The target is a nucleotide kinase from Acholeplasmataceae, possibly a single domain of it.

Target sequence: MITIVTGKINEGKTTALKLMYHEDKKGDGFIAIKKMDGTNVHSFLATKLSTKEQKVLMLHKNYYSESFISTGKIGPYLINLFTLSWVEKSIEKMIKKKVEPIYLDEIGALELDGHGYDRILNKIIEANLDLIVTTRSDLLEKIKEHYNLKDVKVIEVSR

Starting nanobody, numbered sequentially along the chain: QVQLQESGGGLVQAGGSLRLSCAASGSSVSDYINGWYRQAPGKLRELVAAIFTSGRAHYADSVKGRFTISRDNAKNTVYLQMNSLKAEDTAVYYCNAARIKGNRLNFYWGQGTQVTVSS

A model of the two together, with the target as the first chain:
């Protein structure tokens, strides 16, 4: 079964995933943790639920350094190639071991454009495993269409 | 809908203890996932502890072994016992109730109570 947790920016979608994961004690996956520098967004950390291991997935361009290897960008954020590869390889292992549900946070414009988590999402769907994703409410119908999702459970989050 | 009011915050010396209370009205706390969150200045709100409808609890690693969440259904109140307090525990603490009803997940928040841990 595929579940989409939807809502506006900063309305608790990631918190909902964490609560679901910790209540069920099943599956594994990745959430996005925002890191702040004062009032400015510094980065988004891909965080593995089972191990809590974190790596910078998206870095605000104002914090760029030569050690950051980008594979693309979205808005003011640069996307880390090695972190994306780490997430993809981790999920491939989950698929092989039939770990479910798979949690994947912050599905949106990158994936609609064929980037970000798009490749690994298609693999999860093809494997017919239970999947729980978050997306912004204004992207919900586009995401359903992009992945040809027909029988999905939608949970709307509000604060 | 449920309304939440925190109490029990204040100034406490490092190593000390506080108990936060979250009185609920309008609905029974037993119908919700109840939680305590905290927000330090310049930081995002983070989950500290949750107690599920089953009664099972979950804790953030930074507080595990030091903090205990509990629920008294007769008093319609959720508690956070905070022991062995550290300066890093200084934050505004928020009580939360969460419930899926139909296809909606709603979060209900209290106003917050300040906890300040001095060395």
């Amino acid at each position: 079964m595929i579940t989409i947790v939807t809502g506006k920016i900063n309305e608790g979608k990631t918190t909902a995933l964490k609560l679901m994961y910790h209540e069920d004690k099943k599956g594994d996956g990745f959430i996005a943790i925002k890191k702040m520098d004062g009032t400015n967004v510094h980065s988004f950390l891909a965080t593995k639920l089972s191990t809590k291991e974190q790596k910078v997935l998206m870095l605000h361009k104002n914090y760029y350094s030569e050690s950051f290897i980008s594979t693309g960008k979205i808005g003011p954020y640069l996307i880390n190639l090695f972190t994306l590869s780490w997430v993809e390889k981790s999920i491939e292992k989950m698929i092989k071991k039939k770990v479910e549900p798979i949690y994947l946070d912050e599905i949106g414009a990158l994936e609609l454009d064929g980037h970000g988590y798009d490749r690994i999402l298609n693999k999860i769907i093809e494997a017919n495993l239970d999947l729980i994703v978050t997306t912004r409410s204004d992207l919900l119908e586009k995401i359903k269409e992009h992945y040809n999702l027909k029988d999905v459970k939608v949970i709307e989050v509000s604060r | 809908q449920v309304q939440l009011q925190e109490s029990g915050g204040g100034l406490v010396q490092a190593g000390g203890s506080l108990r936060l209370s979250c009185a609920a009205s309008g609905s029974s706390v037993s119908d919700y996932i109840n939680g305590w969150y905290r927000q330090a200045p310049g930081k995002l709100r983070e989950l500290v502890a949750a107690i599920f409808t089953s009664g099972r609890a979950h804790y953030a690693d930074s507080v595990k072994g030091r903090f205990t969440i509990s629920r008294d259904n007769a008093k319609n109140t959720v508690y956070l016992q905070m022991n062995s307090l550290k300066a890093e525990d200084t934050a505004v603490y928020y009580c939360n109730a969460a419930r899926i009803k139909g296809n909606r997940l709603n979060f209900y928040w209290g106003q917050g109570t300040q906890v300040t841990v001095s060395s």

All structures and binding effects here come from computation rather than experiment.

## Round 1: positions 100 and 106

What does p.Ile100Leu + p.Asn106Thr do in the binder's CDR3?

Result: Predicted binding is stronger, and the pair enters the baseline, the best design so far. Leu100 rests against target Ile155, which Ile100 only grazed, perhaps because leucine's branching fits better. Thr106 gives up asparagine's hydrogen bond to target Ser158, and binder Asp61 stops packing against target Lys52. Neither replacement can be credited alone.

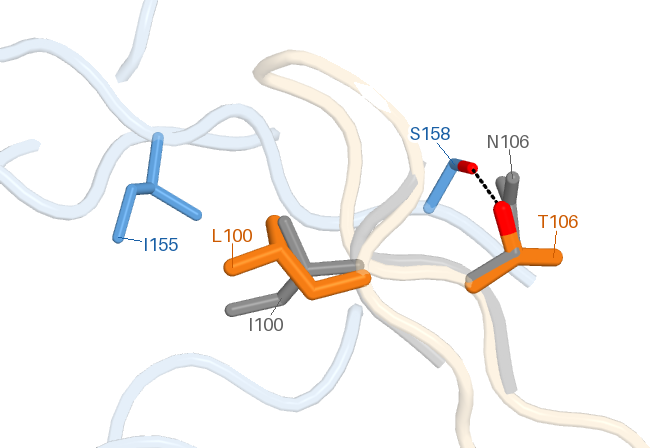
Close-up of p.Ile100Leu + p.Asn106Thr, with old side chains gray, new ones orange, and target Ile155 and Ser158 blue. Each close-up shows one of several predicted models, with close polar atoms joined by dashes; the description keeps to bonds found in a majority of the models.

## Round 2: positions 33 and 106

How does p.Ile33Lys + p.Thr106Gln, in CDR1 and CDR3, fare?

Result: It comes out far behind in the prediction and is dropped. In the baseline, Ile33 brushes target Leu19 and Glu23, and Thr106 brushes target Ser158. The variant cannot be placed reliably on the target, so its contacts offer no explanation.

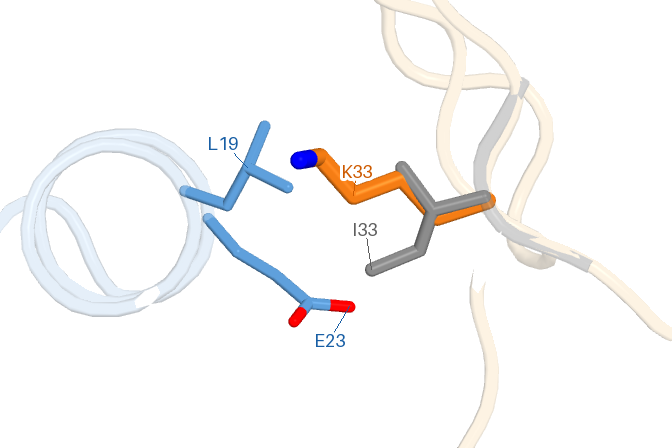
The p.Ile33Lys replacement, laid onto the baseline pose, with target Leu19 and Glu23.

## Round 3: positions 104 and 107

What follows from p.Arg104Lys + p.Phe107Val in CDR3?

Result: The pair is predicted to weaken binding greatly, and the baseline stays. Arg104 forms a salt bridge with target Glu156, while Phe107 lies against target Gly12, Thr15, Ala16, Leu19 and Val157. Valine may be too small to cover that surface, but no dependable complex emerges to show this.

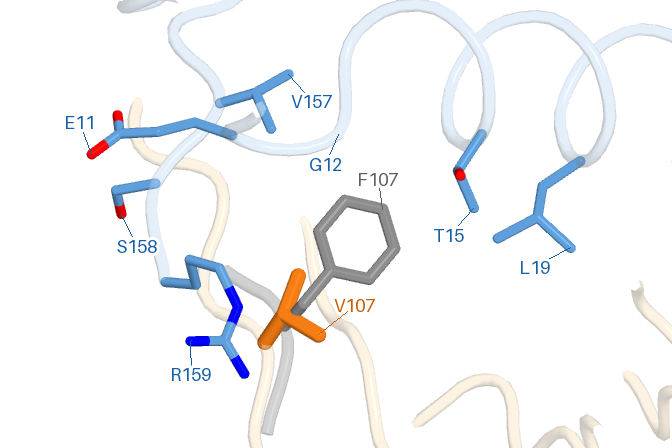
The p.Phe107Val replacement, laid onto the baseline pose, with target Gly12, Thr15, Leu19 and Val157.

## Round 4: position 56

What happens with p.Arg56Lys, which keeps the positive charge at this CDR2 position?

Result: Predicted binding is weaker, so arginine stays. Arg56 hydrogen-bonds to the backbone of target His22 and Glu23 and leans on Glu23 and Lys25. Lys56 holds no lasting contact, although binder Phe52 now reaches target Leu19. Arginine's longer reach and forked hydrogen-bond donor probably matter more than charge alone.

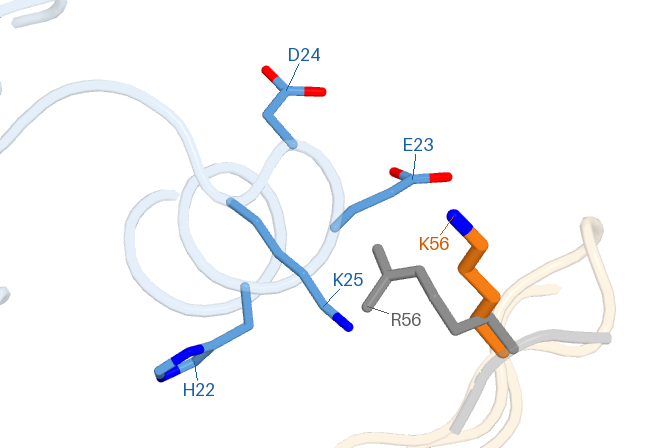
The p.Arg56Lys replacement with target His22, Glu23, Asp24 and Lys25.

## Round 5: position 56

How does a large aromatic, p.Arg56Trp, compare?

Result: It is far inferior by the score and is discarded. Trp56 lies against target His22 and Lys25 but lacks arginine's hydrogen bonds to the target backbone. A new hydrogen bond between binder His58 and target His22 apparently cannot compensate.

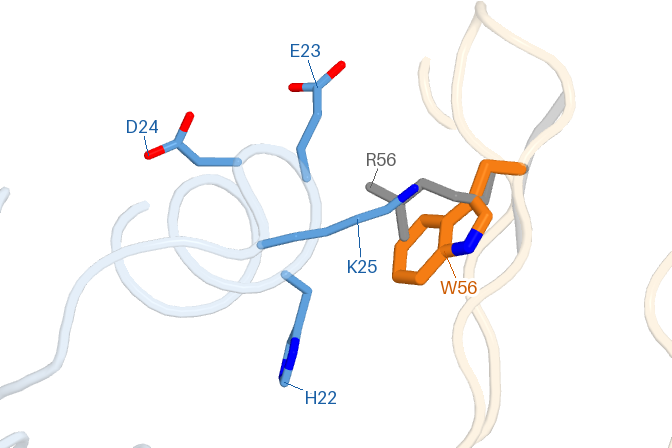
The p.Arg56Trp replacement with target His22 through Lys25.

## Round 6: position 29

What is the effect of p.Val29Ile in CDR1?

Result: Predicted binding is about the same, and the baseline keeps valine. Neither side chain is in steady touch with the target, which probably explains why an extra carbon matters little.

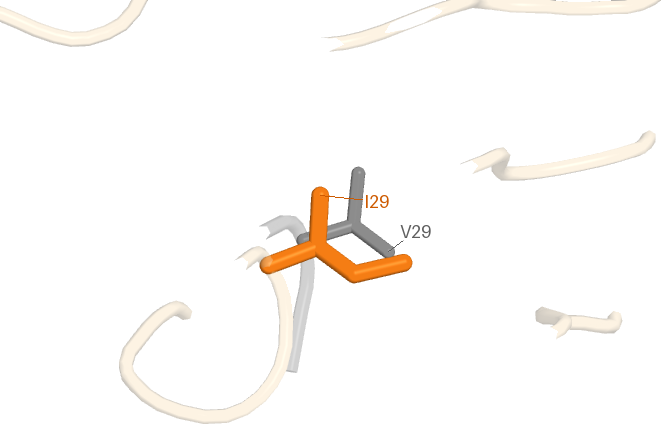
The p.Val29Ile replacement, with no target residue near enough to draw.

## Round 7: position 56

Where does p.Arg56Tyr, a ring bearing a hydroxyl, land?

Result: It comes out behind in the prediction and is set aside. Tyr56 touches only target Lys25, and its hydroxyl does not reproduce arginine's backbone hydrogen bonds. That loss seems to outweigh two gains: binder Phe52 meets target Leu19, and binder His58 hydrogen-bonds to target His22.

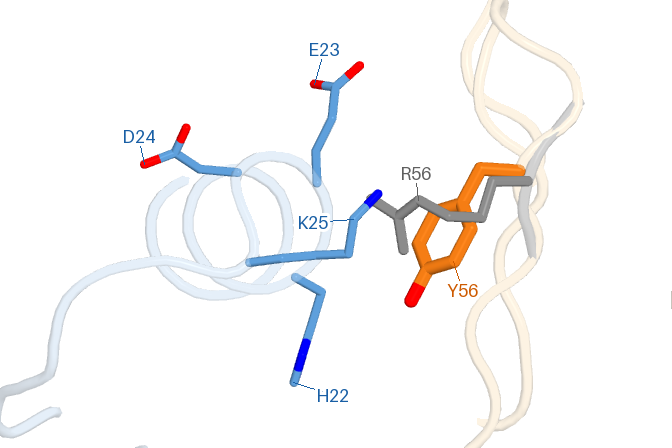
The p.Arg56Tyr replacement with target His22 through Lys25.

## Round 8: positions 33 and 107

What comes of p.Ile33Val + p.Phe107Tyr?

Result: Predicted binding is much weaker, and neither replacement is kept. The shorter Val33 loses isoleucine's light touch on target Leu19 and Glu23. Tyr107 hydrogen-bonds to the backbone of target Gly12 and Ala16 but no longer packs against Ala16 or Leu19. A hydroxyl may suit this largely nonpolar patch poorly, though either replacement could be responsible.

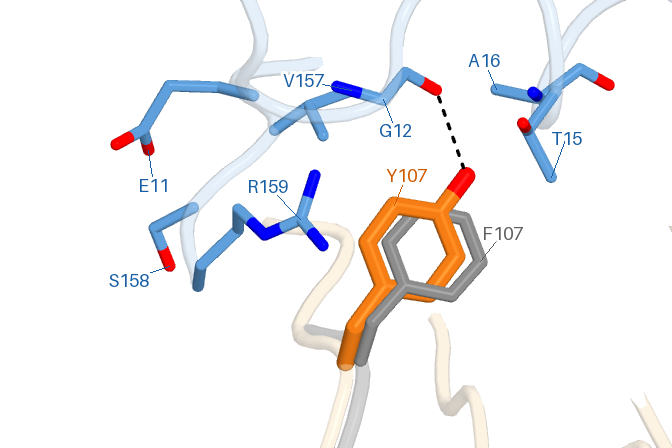
The p.Phe107Tyr replacement with target Gly12, Thr15, Ala16 and Val157.

## Round 9: positions 56 and 104

What if two arginines become hydrophobic, through p.Arg56Phe + p.Arg104Ile?

Result: The variant falls far behind in the prediction, leaving the baseline unchanged. Phe56 contacts only target Lys25, without backbone hydrogen bonds, and Ile104 trades the salt bridge to target Glu156 for glancing contacts. Binder Phe52 and His58 gain the same contacts as in round 7. The lost polar interactions are a plausible cause, but their shares cannot be separated.

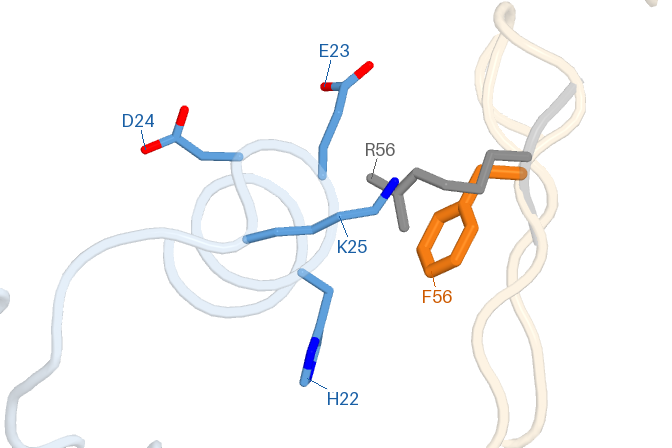
The p.Arg56Phe replacement with target His22 through Lys25.

## Round 10: position 52

How does the design respond to p.Phe52Lys in CDR2?

Result: This replacement is predicted to weaken binding sharply and is rejected. Binder Phe52 covers His22 and Glu23 on the target helix, whereas the lysine variant finds no reliable placement. A broad ring seems more useful here than a possible charge pair with Glu23.

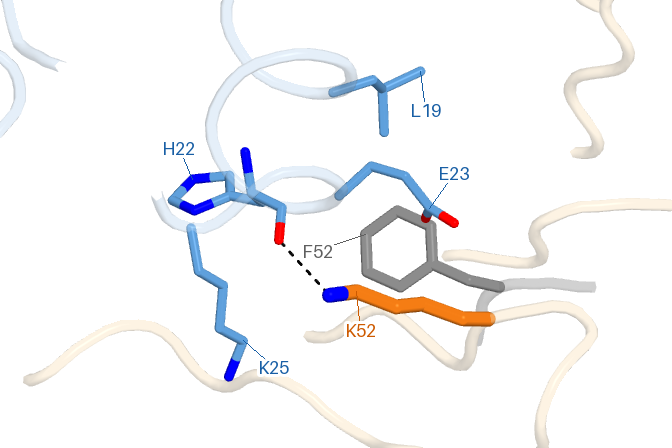
The p.Phe52Lys replacement with target Leu19, His22, Glu23 and Lys25.

## Round 11: positions 52 and 105

What do the smaller side chains of p.Phe52Ser + p.Leu105Ala do?

Result: By the score, the pair is far inferior, and the baseline holds. Phe52 sits against target His22 and Glu23, and Leu105 in CDR3 against target Ala16 and Val157. Trimming both probably removes too much packing surface, although the modelled complex is too uncertain to confirm it.

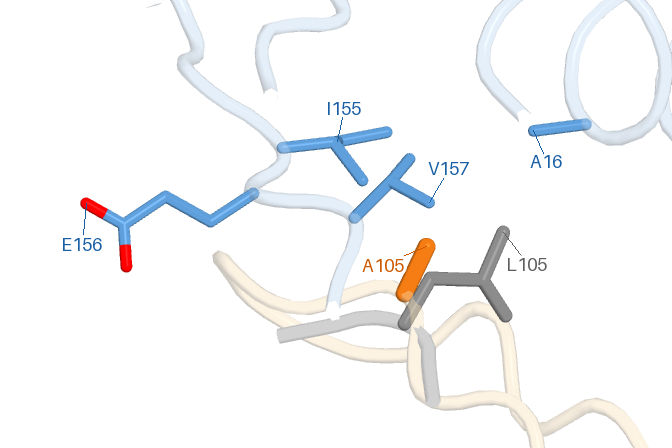
The p.Leu105Ala replacement with target Ala16, Ile155, Glu156 and Val157.

## Round 12: positions 104 and 105

How does p.Arg104Lys + p.Leu105Phe in CDR3 fare?

Result: It comes out ahead in the prediction, and both replacements join the baseline. Phe105 keeps leucine's contacts with target Ala16 and Val157 and its backbone hydrogen bonds with Glu156 and Ser158, and adds target Leu19. Lys104 loses the salt bridge and only skims Glu156. Fuller packing between the target's helix and strand is the likelier benefit, though it is not isolated. Since Lys104 is tolerated here, suspicion for round 3 falls mainly on Val107.

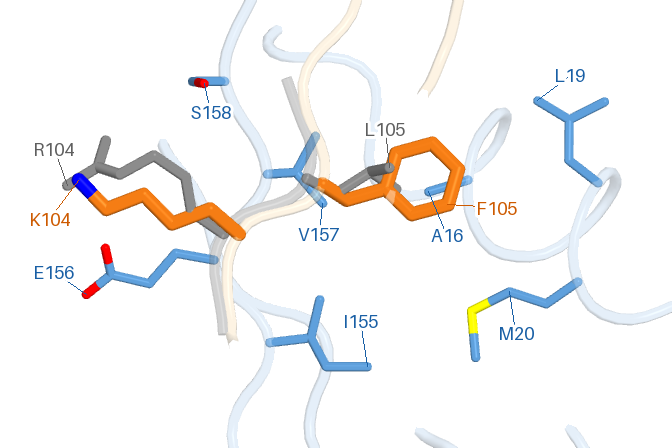
The p.Arg104Lys + p.Leu105Phe pair with target Ala16, Leu19, Met20 and Ile155 through Ser158.

## Round 13: positions 52 and 106

What does p.Phe52Ser + p.Thr106Glu do to this baseline?

Result: Predicted binding is far weaker, so the pair is dropped. Ser52 keeps target Glu23 but loses His22, and Glu106 loses threonine's faint contact with target Ser158. Binder Phe105 and Phe107 both lose their backbone hydrogen bonds to Ser158, and Phe107 leaves target Leu19. Meanwhile, binder Ile33 and Thr53 gain contacts on the target helix, suggesting a shift that loosens CDR3's pairing with the strand.

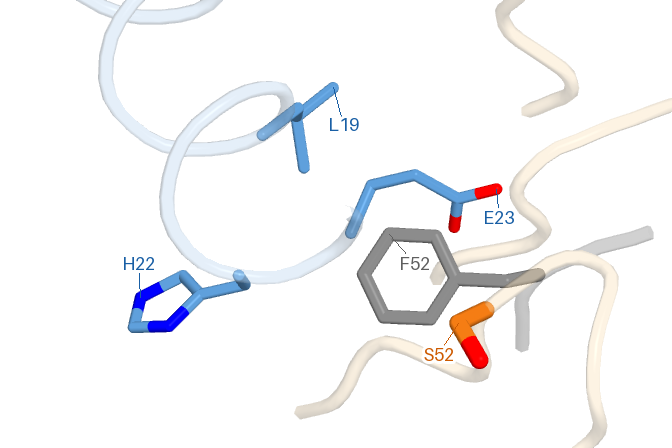
The p.Phe52Ser replacement with target Leu19, His22 and Glu23.

## Round 14: positions 52 and 105

What is the outcome of p.Phe52Arg + p.Phe105Tyr?

Result: The prediction puts it far behind, and both phenylalanines stay. No trustworthy complex emerges. Arginine may be a poor substitute for the ring against target His22 and Glu23, and tyrosine would bring a hydroxyl toward nonpolar target Ala16, Leu19 and Val157. Either could contribute.

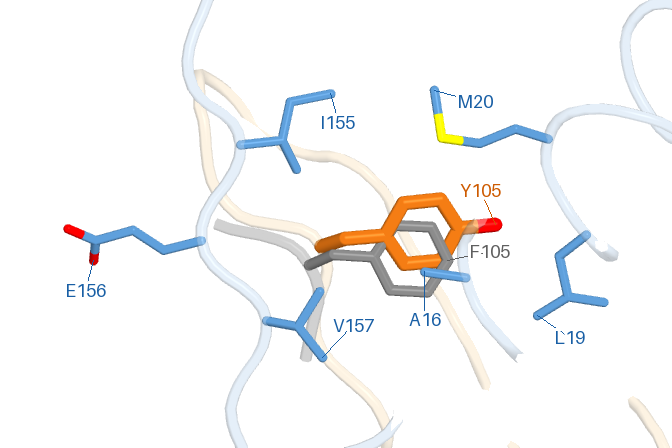
The p.Phe105Tyr replacement with target Ala16, Leu19, Met20 and Val157.

## Round 15: position 33

What happens with p.Ile33Asp in CDR1?

Result: It is predicted to weaken binding severely and is not kept. Where Ile33 lightly touches target Leu19 and Glu23, Asp33 places a negative charge near that of Glu23. Repulsion is the likely cause.

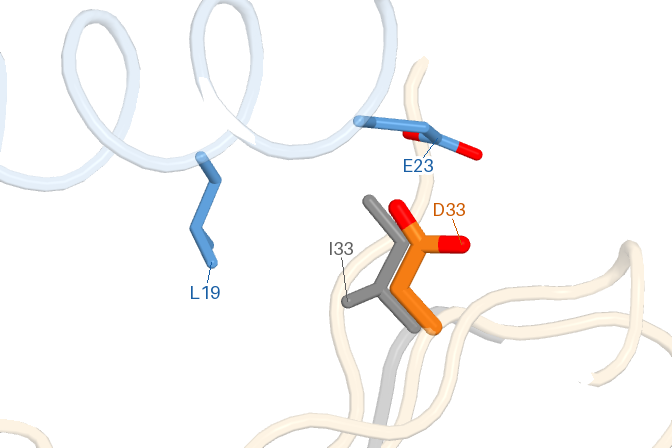
The p.Ile33Asp replacement with target Leu19 and Glu23.

## Round 16: position 58

How does p.His58Leu in CDR2 compare?

Result: It is predicted to strengthen binding and enters the baseline. Leu58 rests on target His22, as histidine did. The gains appear nearby, where binder Ile33 settles against target Leu19 and Glu23 and binder Phe52 reaches Leu19. The nonpolar leucine may let these loops sit more snugly on the helix.

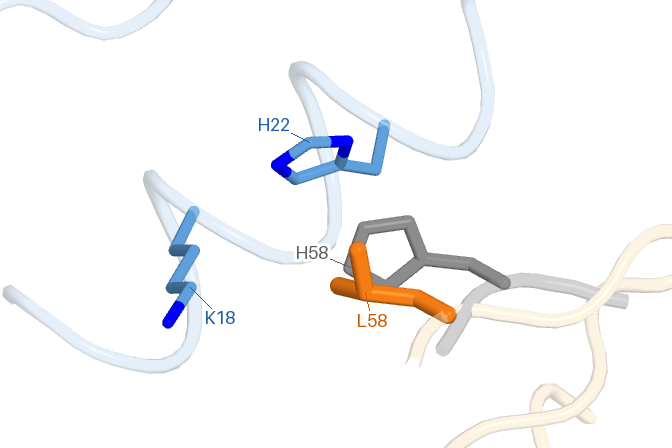
The p.His58Leu replacement with target Lys18 and His22.

## The resulting design

The best design carries p.His58Leu + p.Ile100Leu + p.Arg104Lys + p.Leu105Phe + p.Asn106Thr. Its predicted binding is far stronger than the starting nanobody's, and its interface is modelled with confidence.

Final sequence: QVQLQESGGGLVQAGGSLRLSCAASGSSVSDYINGWYRQAPGKLRELVAAIFTSGRALYADSVKGRFTISRDNAKNTVYLQMNSLKAEDTAVYYCNAARLKGNKFTFYWGQGTQVTVSS

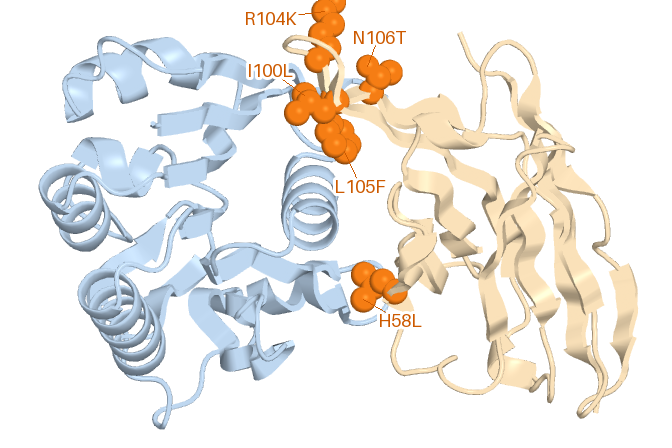
The whole final complex, with the target pale blue, the binder pale orange and side chains that differ from the start as orange spheres.

## What does this target want from a binder?

The predictions favor a CDR3 that pairs its backbone with target Glu156 and Ser158 and lays nonpolar side chains alongside. Binder Phe105 and Phe107 cover target Ala16, Leu19 and Val157, and binder Leu100 meets target Ile155. The salt bridge from binder position 104 appears dispensable, at least with Phe105 present.

Along the target helix, from Leu19 to Glu23, they favor hydrophobic Ile33, Phe52 and Leu58 on the binder, together with Arg56 for hydrogen bonding to the target backbone. The framework contacts remain untested: binder Tyr37 with target Thr15, Leu44 with target Lys34 and Met36, and Asp61 with target Lys52.

The predictions disfavor aspartate at binder position 33, lysine at 52, and lysine or aromatics at 56. On evidence from paired replacements only, they also argue against lysine or valine at 33, serine or arginine at 52, and small side chains or tyrosine at 105 and 107.